Recognition of a Mucilaginibacter Rieske domain protein by an antibody Fv

The target is a Rieske 2Fe-2S domain-containing protein from Mucilaginibacter: MKGFTQIQGNIFVEPCKDCGERPVVEQQKGLFIVRCPKHDSHYQTKPGFVDINDWNLKNKVHTSLGATDTKPSKEAS

The starting binder is an antibody Fv: VH: EVQLVESGGGLVQPGGSLRLSCAASGFTLDDHAIHWVRQAPGKGLEWVGAIDPDLDFTNYADSVKGRFTISADTSKNTAYLQMNSLRAEDTAVYYCARDGDGYLSPGFAYWGQGTLVTVSS VL: DIQMTQSPSSLSASVGDRVTITCRASQVILNFLAWYQQKPGKAPKLLIYAYDKLASGVPSRFSGSGSGTDFTLTISSLQPEDFATYYCQQLFSSPLTFGQGTKVEIK

Folding the sequences together gives this model.
């Protein structure tokens, strides 16, 4: 993808909630967006400065609604 | 040759208003973001705000938000900083600056020479 | 806001010295860091963009390094024209904050 910066793996970013891809930084004229690298229809931050916090908030997936998981067994050894 | 020339600085009383201009040449404002940066006498650099007219983007530092407005007239290739409700702490040299030439090149590659704004009774 | 803390605030050095100035961001800023040189009465001049890229016309004795939050400007052999104040700036998120500056003076 021309004109983007990969976000290094040791830097925390949420994956795209719709496809699971790691986001990239893309330049638009003198500004930047954080976006899914593959799909224009998935969330993109508005053009501006790099906004990883906004990306992370919008792509956070909540998985603990009314948990049905069994407790893991606990062994004191 | 890329050039930025600020103008409109001067002496103004607290509570007053002033408009600065940033005349650009050698490039079109349509393609770039213009930033305003100020420097109080003997102090460091402070980013004030930015405009990218083609992307309908403005953004401001909290210290000036609500008092300063950045605009552009692309037909004149000029950006403006409207300063209202001026305070003594707004006294500074005001620069306009442009993003770099390269893609994904964060940094202000071009600066004007600055214009002095003095807010004093 | 992302704070940019430069160290030292000032230093004295002789021509020929190796000079190192550090800049620490309070949050990760990727490669969105620039270094500027400023002489009295003049506008800042871009030295380093994208944390380690040398700006056009800047001598090769200047170099940038670092990652994430910790960045360094190095002048390998200080020249008489290098006595100035140096600023780092993050261009990652608003406001695009500068460090407080490092004044390099002749010894």
């Amino acid at each position: 993808m021309k004109g983007f910066t990969q976000i290094q793996g040791n830097i925390f970013v949420e994956p795209c909630k719709d496809c699971g891809e790691r986001p990239v930084v893309e330049q638009q004229k003198g500004l930047f967006i954080v976006r899914c690298p593959k799909h224009d229809s998935h969330y993109q931050t508005k053009p501006g400065f790099v906004d990883i916090n906004d990306w992370n908030l919008k792509n956070k997936v909540h998985t603990s609604l009314g948990a049905t998981d069994t407790k893991p067994s606990k062994e004191a050894s | 040759e890329v050039q930025l020339v600020e103008s409109g600085g001067g002496l103004v009383q607290p509570g007053g208003s002033l408009r600065l201009s940033c005349a650009a040449s050698g490039f079109t404002l349509d393609d770039h973001a213009i930033h305003w940066v100020r420097q109080a006498p003997g102090k460091g650099l402070e980013w004030v705000g930015a405009i990218d007219p083609d992307l309908d983007f403005t953004n401001y530092a909290d210290s000036v938000k609500g008092r300063f407005t950045i605009s552009a007239d692309t037909s004149k290739n000029t950006a403006y900083l409207q300063m209202n409700s001026l305070r003594a702490e707004d006294t500074a040299v005001y620069y306009c600056a442009r993003d770099g030439d390269g893609y994904l090149s964060p940094g202000f590659a071009y600066w004007g020479q600055g214009t002095l704004v003095t807010v004093s009774s | 806001d992302i704070q940019m803390t430069q160290s030292p605030s000032s230093l004295s050095a002789s021509v020929g010295d190796r000079v190192t100035i550090t800049c620490r961001a309070s949050q990760v800023i990727l490669n969105f860091l620039a270094w500027y040189q400023q002489k009295p009465g003049k506008a800042p001049k871009l030295l380093i963009y994208a944390y380690d890229k040398l700006a056009s016309g800047v001598p090769s004795r200047f170099s940038g390094s670092g990652s994430g939050t910790d960045f360094t400007l190095t002048i390998s052999s200080l020249q008489p024209e290098d006595f100035a104040t140096y600023y780092c700036q993050q261009l990652f998120s608003s406001p695009l904050t500068f460090g407080q500056g490092t004044k390099v003076e002749i010894k």

Binder residues carry the prefix H: for the heavy chain or L: for the light chain, and target residues have no prefix. Numbering is sequential along each chain and follows no antibody scheme. All structures and outcomes here come from calculation, and no affinity has been measured.

The site comprises the strand and loop from V25 to F32, the loop from P47 to V50, and an N-terminal stretch from T5 to I11. In the starting model, H:D31 and H:D54 form salt bridges with K29, and CDR-H3 lies against Q27. F49 sits among side chains from both binder chains, while CDR-L1 covers I7 and I11. Each mutant is compared with the parent, meaning the best design so far.

1. The mutant combining L to P at position H:55 with D to W at position H:99 is a far poorer predicted binder. In the parent, H:L55 packs against Q28 and L31, and H:D99 grazes K29 and G30. The mutant has no reliable pose. Proline may distort CDR-H2, or tryptophan may crowd the target's loop, but the effects cannot be separated. The parent is kept.

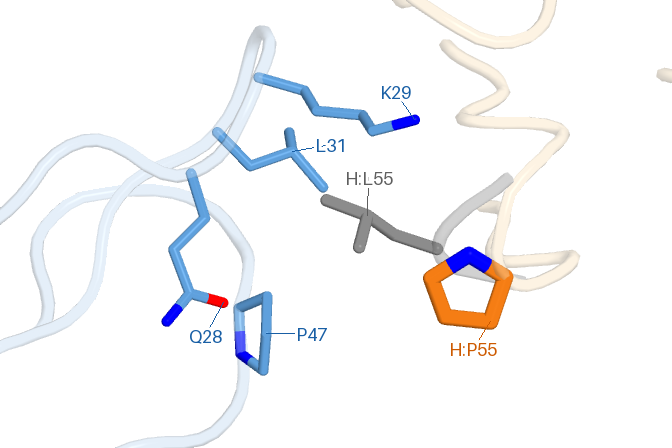
L to P at H:55 overlaid on the parent's pose near Q28, K29, L31 and P47, with the old side chain gray, the new one orange and target residues blue. These views use one predicted model apiece and draw its polar contacts as dashes; a bond that most other predictions lack is treated as absent in the text.

2. D to W at position H:54 is strongly disfavored by the calculation. The aspartate lies against K29 and pairs with its positive charge, whereas the mutant cannot be placed with confidence. A large neutral ring cannot form that salt bridge, and both the lost charge and the added bulk may contribute. The aspartate stays.

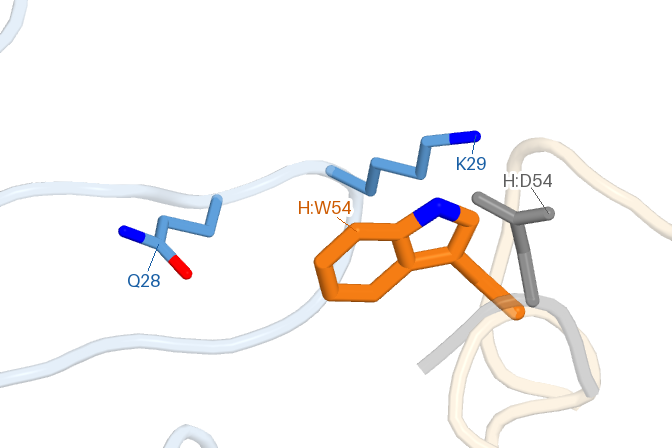
D to W at H:54 overlaid on the parent's pose, with Q28 and K29.

3. F to S at position L:92 ranks better. Serine gives up the ring's packing on V50 and I52 but keeps the hydrogen bond between the two backbones at V50. Elsewhere, L:L30 gains packing on V50 and H:D52 bonds to the backbone of G30, while H:D30 loses its backbone bond to K29. Removing the rigid ring may let the partners settle together differently. This mutant becomes the parent.

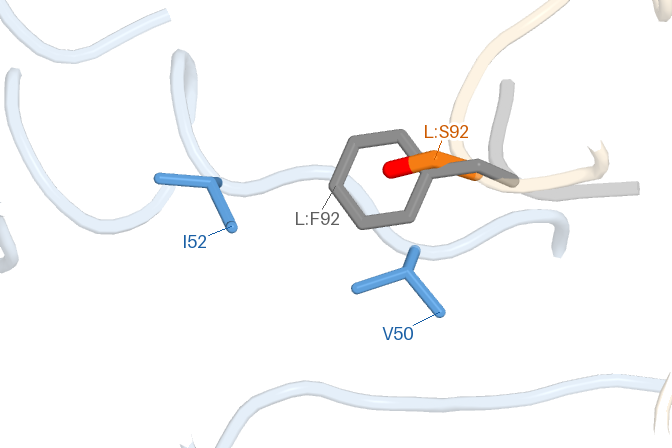
F to S at L:92, with V50 and I52.

4. D to Q at position H:52 is predicted to strengthen binding greatly. The residue's hydrogen bond moves from the backbone of G30 to that of K29, and it now packs on K29 as well as L31. H:A33 gains a backbone-to-backbone bond with K29, and the backbone of H:S105 bonds to Q27. The H:D31 salt bridge and the packing of H:L55 on Q28 are lost. A neutral amide, able to donate as well as accept hydrogen bonds, probably suits this stretch of backbone better than a carboxylate. The mutation is carried forward.

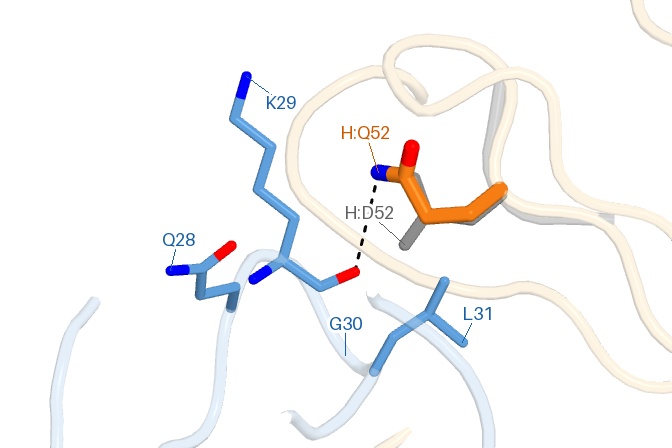
D to Q at H:52, with Q28, K29, G30 and L31.

5. With Q to M at position H:52, the design ranks far worse. Methionine still packs on K29 and L31 but makes no hydrogen bond to the K29 backbone. The H:A33 backbone bond also disappears, as does packing by H:D54 on K29 and H:L55 on P47. Since the two side chains are similar in size, the missing amide is the likely cause. Glutamine is retained.

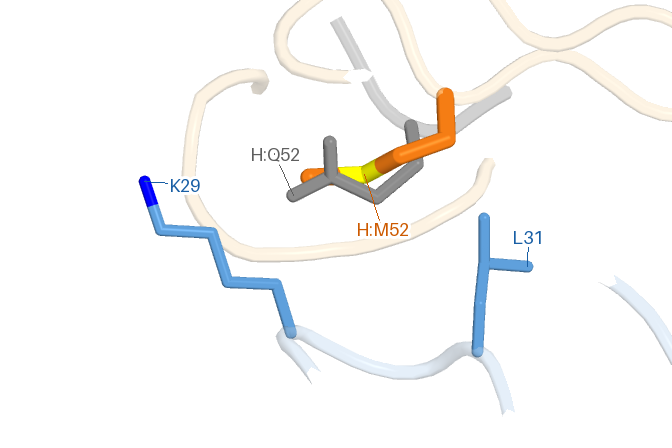
Q to M at H:52, with K29 and L31.

6. S to M at position L:92 is predicted to be tolerated, without gain. Methionine keeps the backbone bond with V50 and restores packing on V50 and I52. However, H:H35 loses contact with F49, L:L30 with I7, and the L:I29 backbone with Q8. Flexible methionine may fit more easily than the original phenylalanine, but its extra packing brings no net benefit. Serine stays.

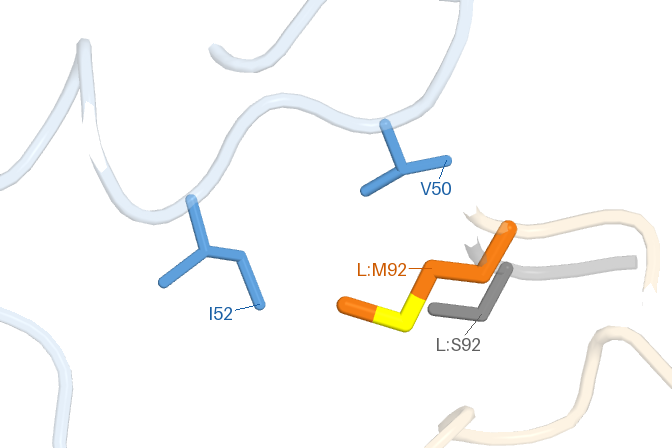
S to M at L:92, with V50 and I52.

7. Q to N at position H:52 ranks about level with the parent. The shorter amide no longer packs on K29, yet it keeps the bond to that residue's backbone and the contact with L31, which H:A33 now touches too. Taken with aspartate and methionine, this suggests that the amide matters more than the length of the side chain. The parent is unchanged.

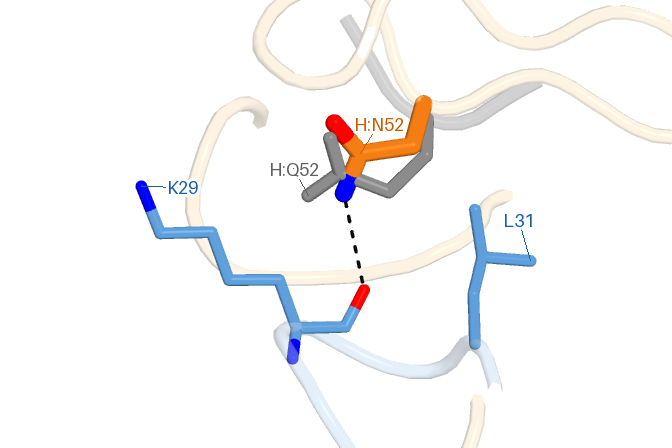
Q to N at H:52, with K29 and L31.

8. L to W at position H:55 leaves predicted binding much as it was. Leucine packs on L31 and P47, and tryptophan extends the contact to Q28 and K29. There is evidently room for a large ring, although covering more of the target does not in itself improve the ranking. Leucine is kept.

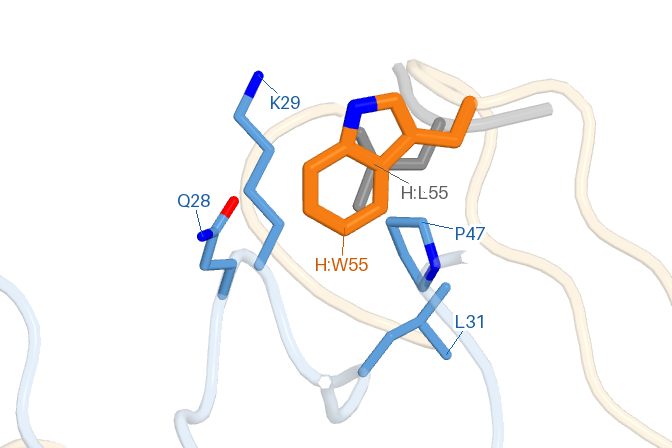
L to W at H:55, with Q28, K29, L31 and P47.

9. Together, G to M at position H:102 and V to L at position L:28 are neutral in the calculation. The glycine has no steady target contact, and methionine only brushes Q27. At L:28, packing shifts from I11 to N10, while H:L55 regains contact with Q28. These small adjustments seem to add little, and neither mutation is adopted.

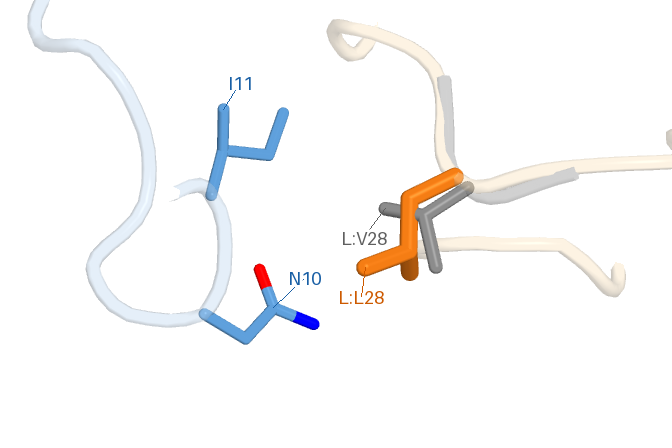
V to L at L:28, with N10 and I11.

10. Pairing F to R at position H:57 with N to S at position H:59 is predicted to be severely damaging. The parent's phenylalanine lies across L31, G48 and F49, and the asparagine also packs on F49. No dependable pose emerges for the mutant. Placing a charge on this nonpolar patch while shortening a neighboring side chain plausibly undermines it, though neither mutation is tested alone. Both are discarded.

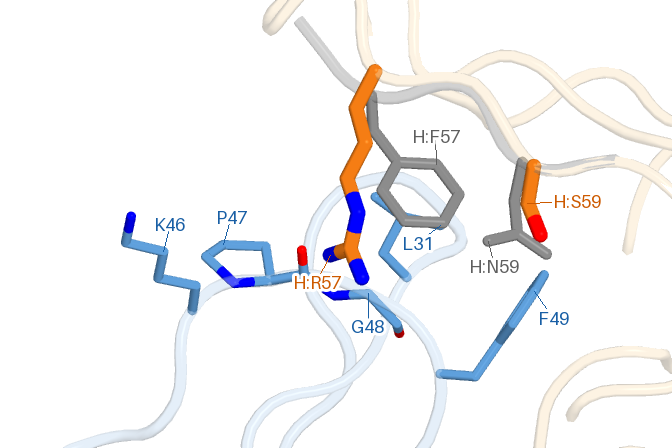
F to R at H:57 and N to S at H:59 overlaid on the parent's pose, with L31, K46, P47, G48 and F49.

11. On its own, V to L at position L:28 makes no appreciable difference to the ranking. As in mutant 9, contact with I11 is exchanged for contact with N10. This part of the interface appears to accept either aliphatic side chain, and valine remains.

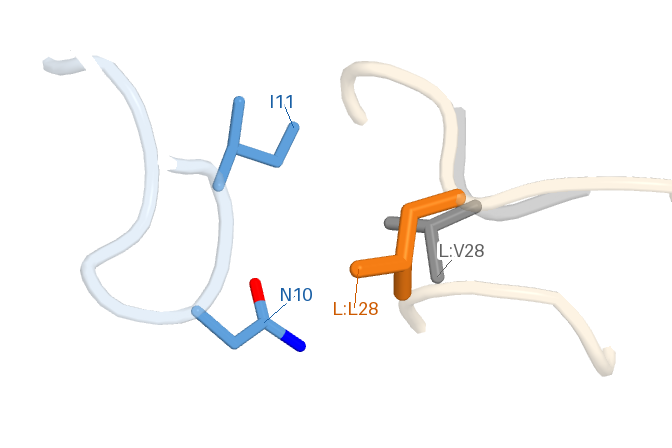
V to L at L:28, with N10 and I11.

12. The combination of L to F at position H:55 and P to H at position H:106 is favored by the calculation. Phenylalanine adds Q28 and K29 to leucine's contacts with L31 and P47. Histidine gives up proline's packing on target F32 and makes no steady contact. Around it, H:G102 gains a backbone-to-backbone bond with G30, the H:S105 side chain bonds to Q27, and H:L104 reaches F49. Packing is lost between H:Y103 and G3, H:L104 and T5, and L:F32 and V50. Tryptophan at H:55 touched the same residues without benefit, so relaxation of CDR-H3 on removing proline is a possible explanation, but neither mutation can be credited alone. Both pass into the new parent.

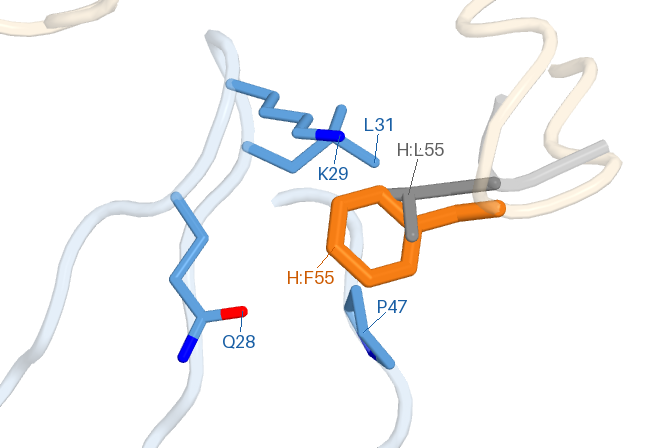
L to F at H:55, with Q28, K29, L31 and P47.

13. L to V at position L:91 ranks neither better nor worse. Both side chains make only glancing contact with target F32, so this conservative shortening probably changes little that the target encounters. The parent stands.

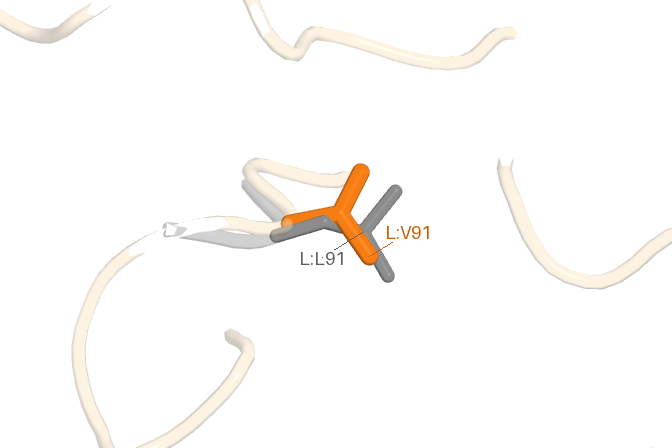
L to V at L:91, with no target residue near enough to be drawn.

14. A to Y at position H:50 is predicted to weaken binding. Alanine scarcely reaches F49, whereas tyrosine packs on both F49 and L31. H:F57 shifts from L31 toward K46 and P47, H:H35 loses F49, and H:F55 loses Q28, although L:F32 regains V50. The new ring appears to displace neighbors that already fit well. Alanine is retained.

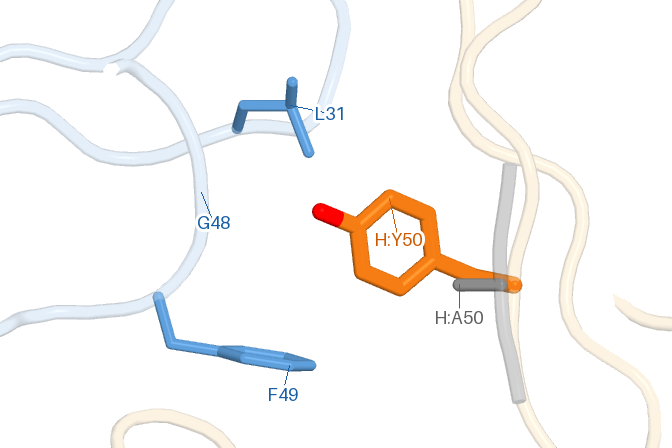
A to Y at H:50, with L31, G48 and F49.

15. The mutant with H to E at position H:32 and L to I at position L:91 is an equivalent predicted binder. Glutamate, like histidine, only skims K29 and forms no salt bridge, and L:91 remains marginal to target F32. H:L104 gains packing on G30 as H:D99 loses it, and the H:A33 backbone bond with K29 disappears. Merely placing an acid near the lysine seems insufficient. Neither mutation is kept.

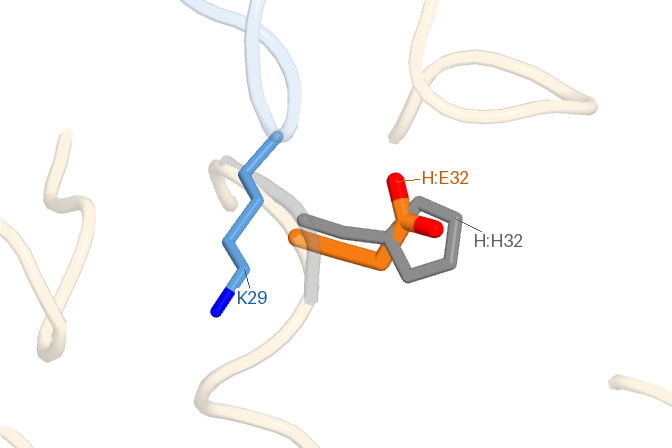
H to E at H:32, with K29.

16. S to F at position H:105, made with L to G at position L:96, ranks worse. Serine bonds to Q27 through both backbone and side chain and packs on target F32, but phenylalanine hardly touches either. Glycine gives up leucine's packing on F49. H:H35 and H:N59 also lose F49, and the H:G102 bond with G30 breaks, while H:Y103 regains G3 and L:F32 regains V50. Either the lost hydrogen bonds or the loosened pocket around F49 could be responsible. The parent is kept.

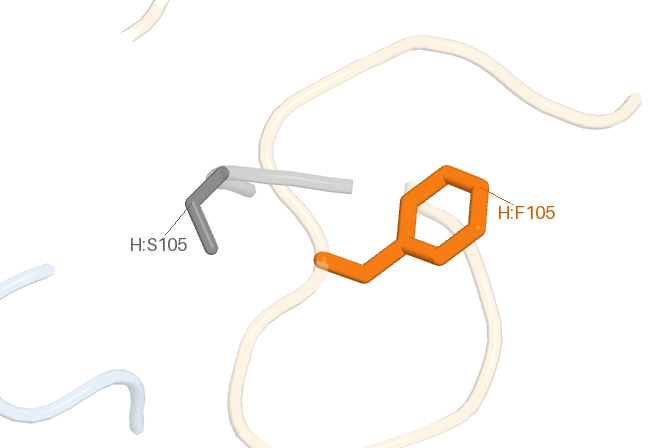
S to F at H:105, with the parent overlaid on the mutant's pose and no target residue near enough to be drawn.

17. I to Q at position L:29 and S to R at position L:93 are jointly predicted to be tolerated, with no advantage. L:29 bonds to Q8 through its backbone, which glutamine preserves. Arginine, like serine, only grazes F49 and V50, and L:F32 regains packing on V50. Neither new side chain appears to find a partner, and the parent is unchanged.

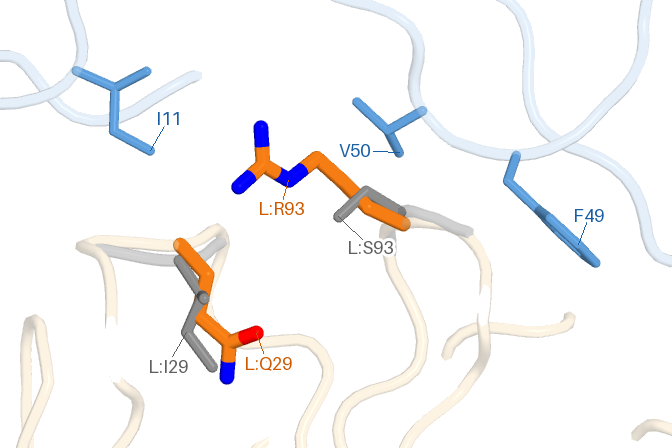
I to Q at L:29 and S to R at L:93, with I11, F49 and V50.

The best design is mutant 12, which carries F to S at L:92, D to Q at H:52, L to F at H:55 and P to H at H:106. It is a far better predicted binder than the starting Fv, and its interface is modelled with confidence.

Its sequence is: VH: EVQLVESGGGLVQPGGSLRLSCAASGFTLDDHAIHWVRQAPGKGLEWVGAIQPDFDFTNYADSVKGRFTISADTSKNTAYLQMNSLRAEDTAVYYCARDGDGYLSHGFAYWGQGTLVTVSS VL: DIQMTQSPSSLSASVGDRVTITCRASQVILNFLAWYQQKPGKAPKLLIYAYDKLASGVPSRFSGSGSGTDFTLTISSLQPEDFATYYCQQLSSSPLTFGQGTKVEIK

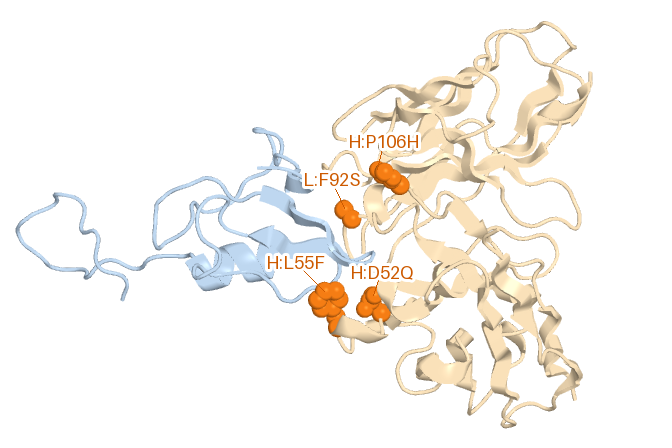
The final complex, with the target pale blue, the binder pale orange and side chains that differ from the start as orange spheres.

The predictions favor a binder that meets the Q27 to G30 segment with polar groups. The clearest preferences are a neutral amide at H:52, glutamine or asparagine, bonded to the K29 backbone, and the aspartate at H:54 paired with the K29 side chain. The backbones of H:A33 and H:G102 add hydrogen bonds to this segment, as does the small polar H:S105.

Around L31 and F49, the favored design supplies close, largely nonpolar packing. H:F57 spans both residues, and H:H35, H:W47, H:N59, H:L104, L:S94 and L:L96 surround F49. H:55 accepts leucine or an aromatic ring, while alanine is preferred to tyrosine at H:50. At L:92, serine or methionine is preferred to phenylalanine, with the backbone bonding to V50 in each case. The changes tried at L:28, L:29, L:91, L:93 and H:32 offer no predicted gain.

The calculation argues against replacing the polar groups at H:52 and H:54 with hydrophobic ones, and against crowding the F49 pocket. Less certainly, because the mutations came in pairs, it warns against stripping that pocket of side chains or putting a bulky ring at H:105.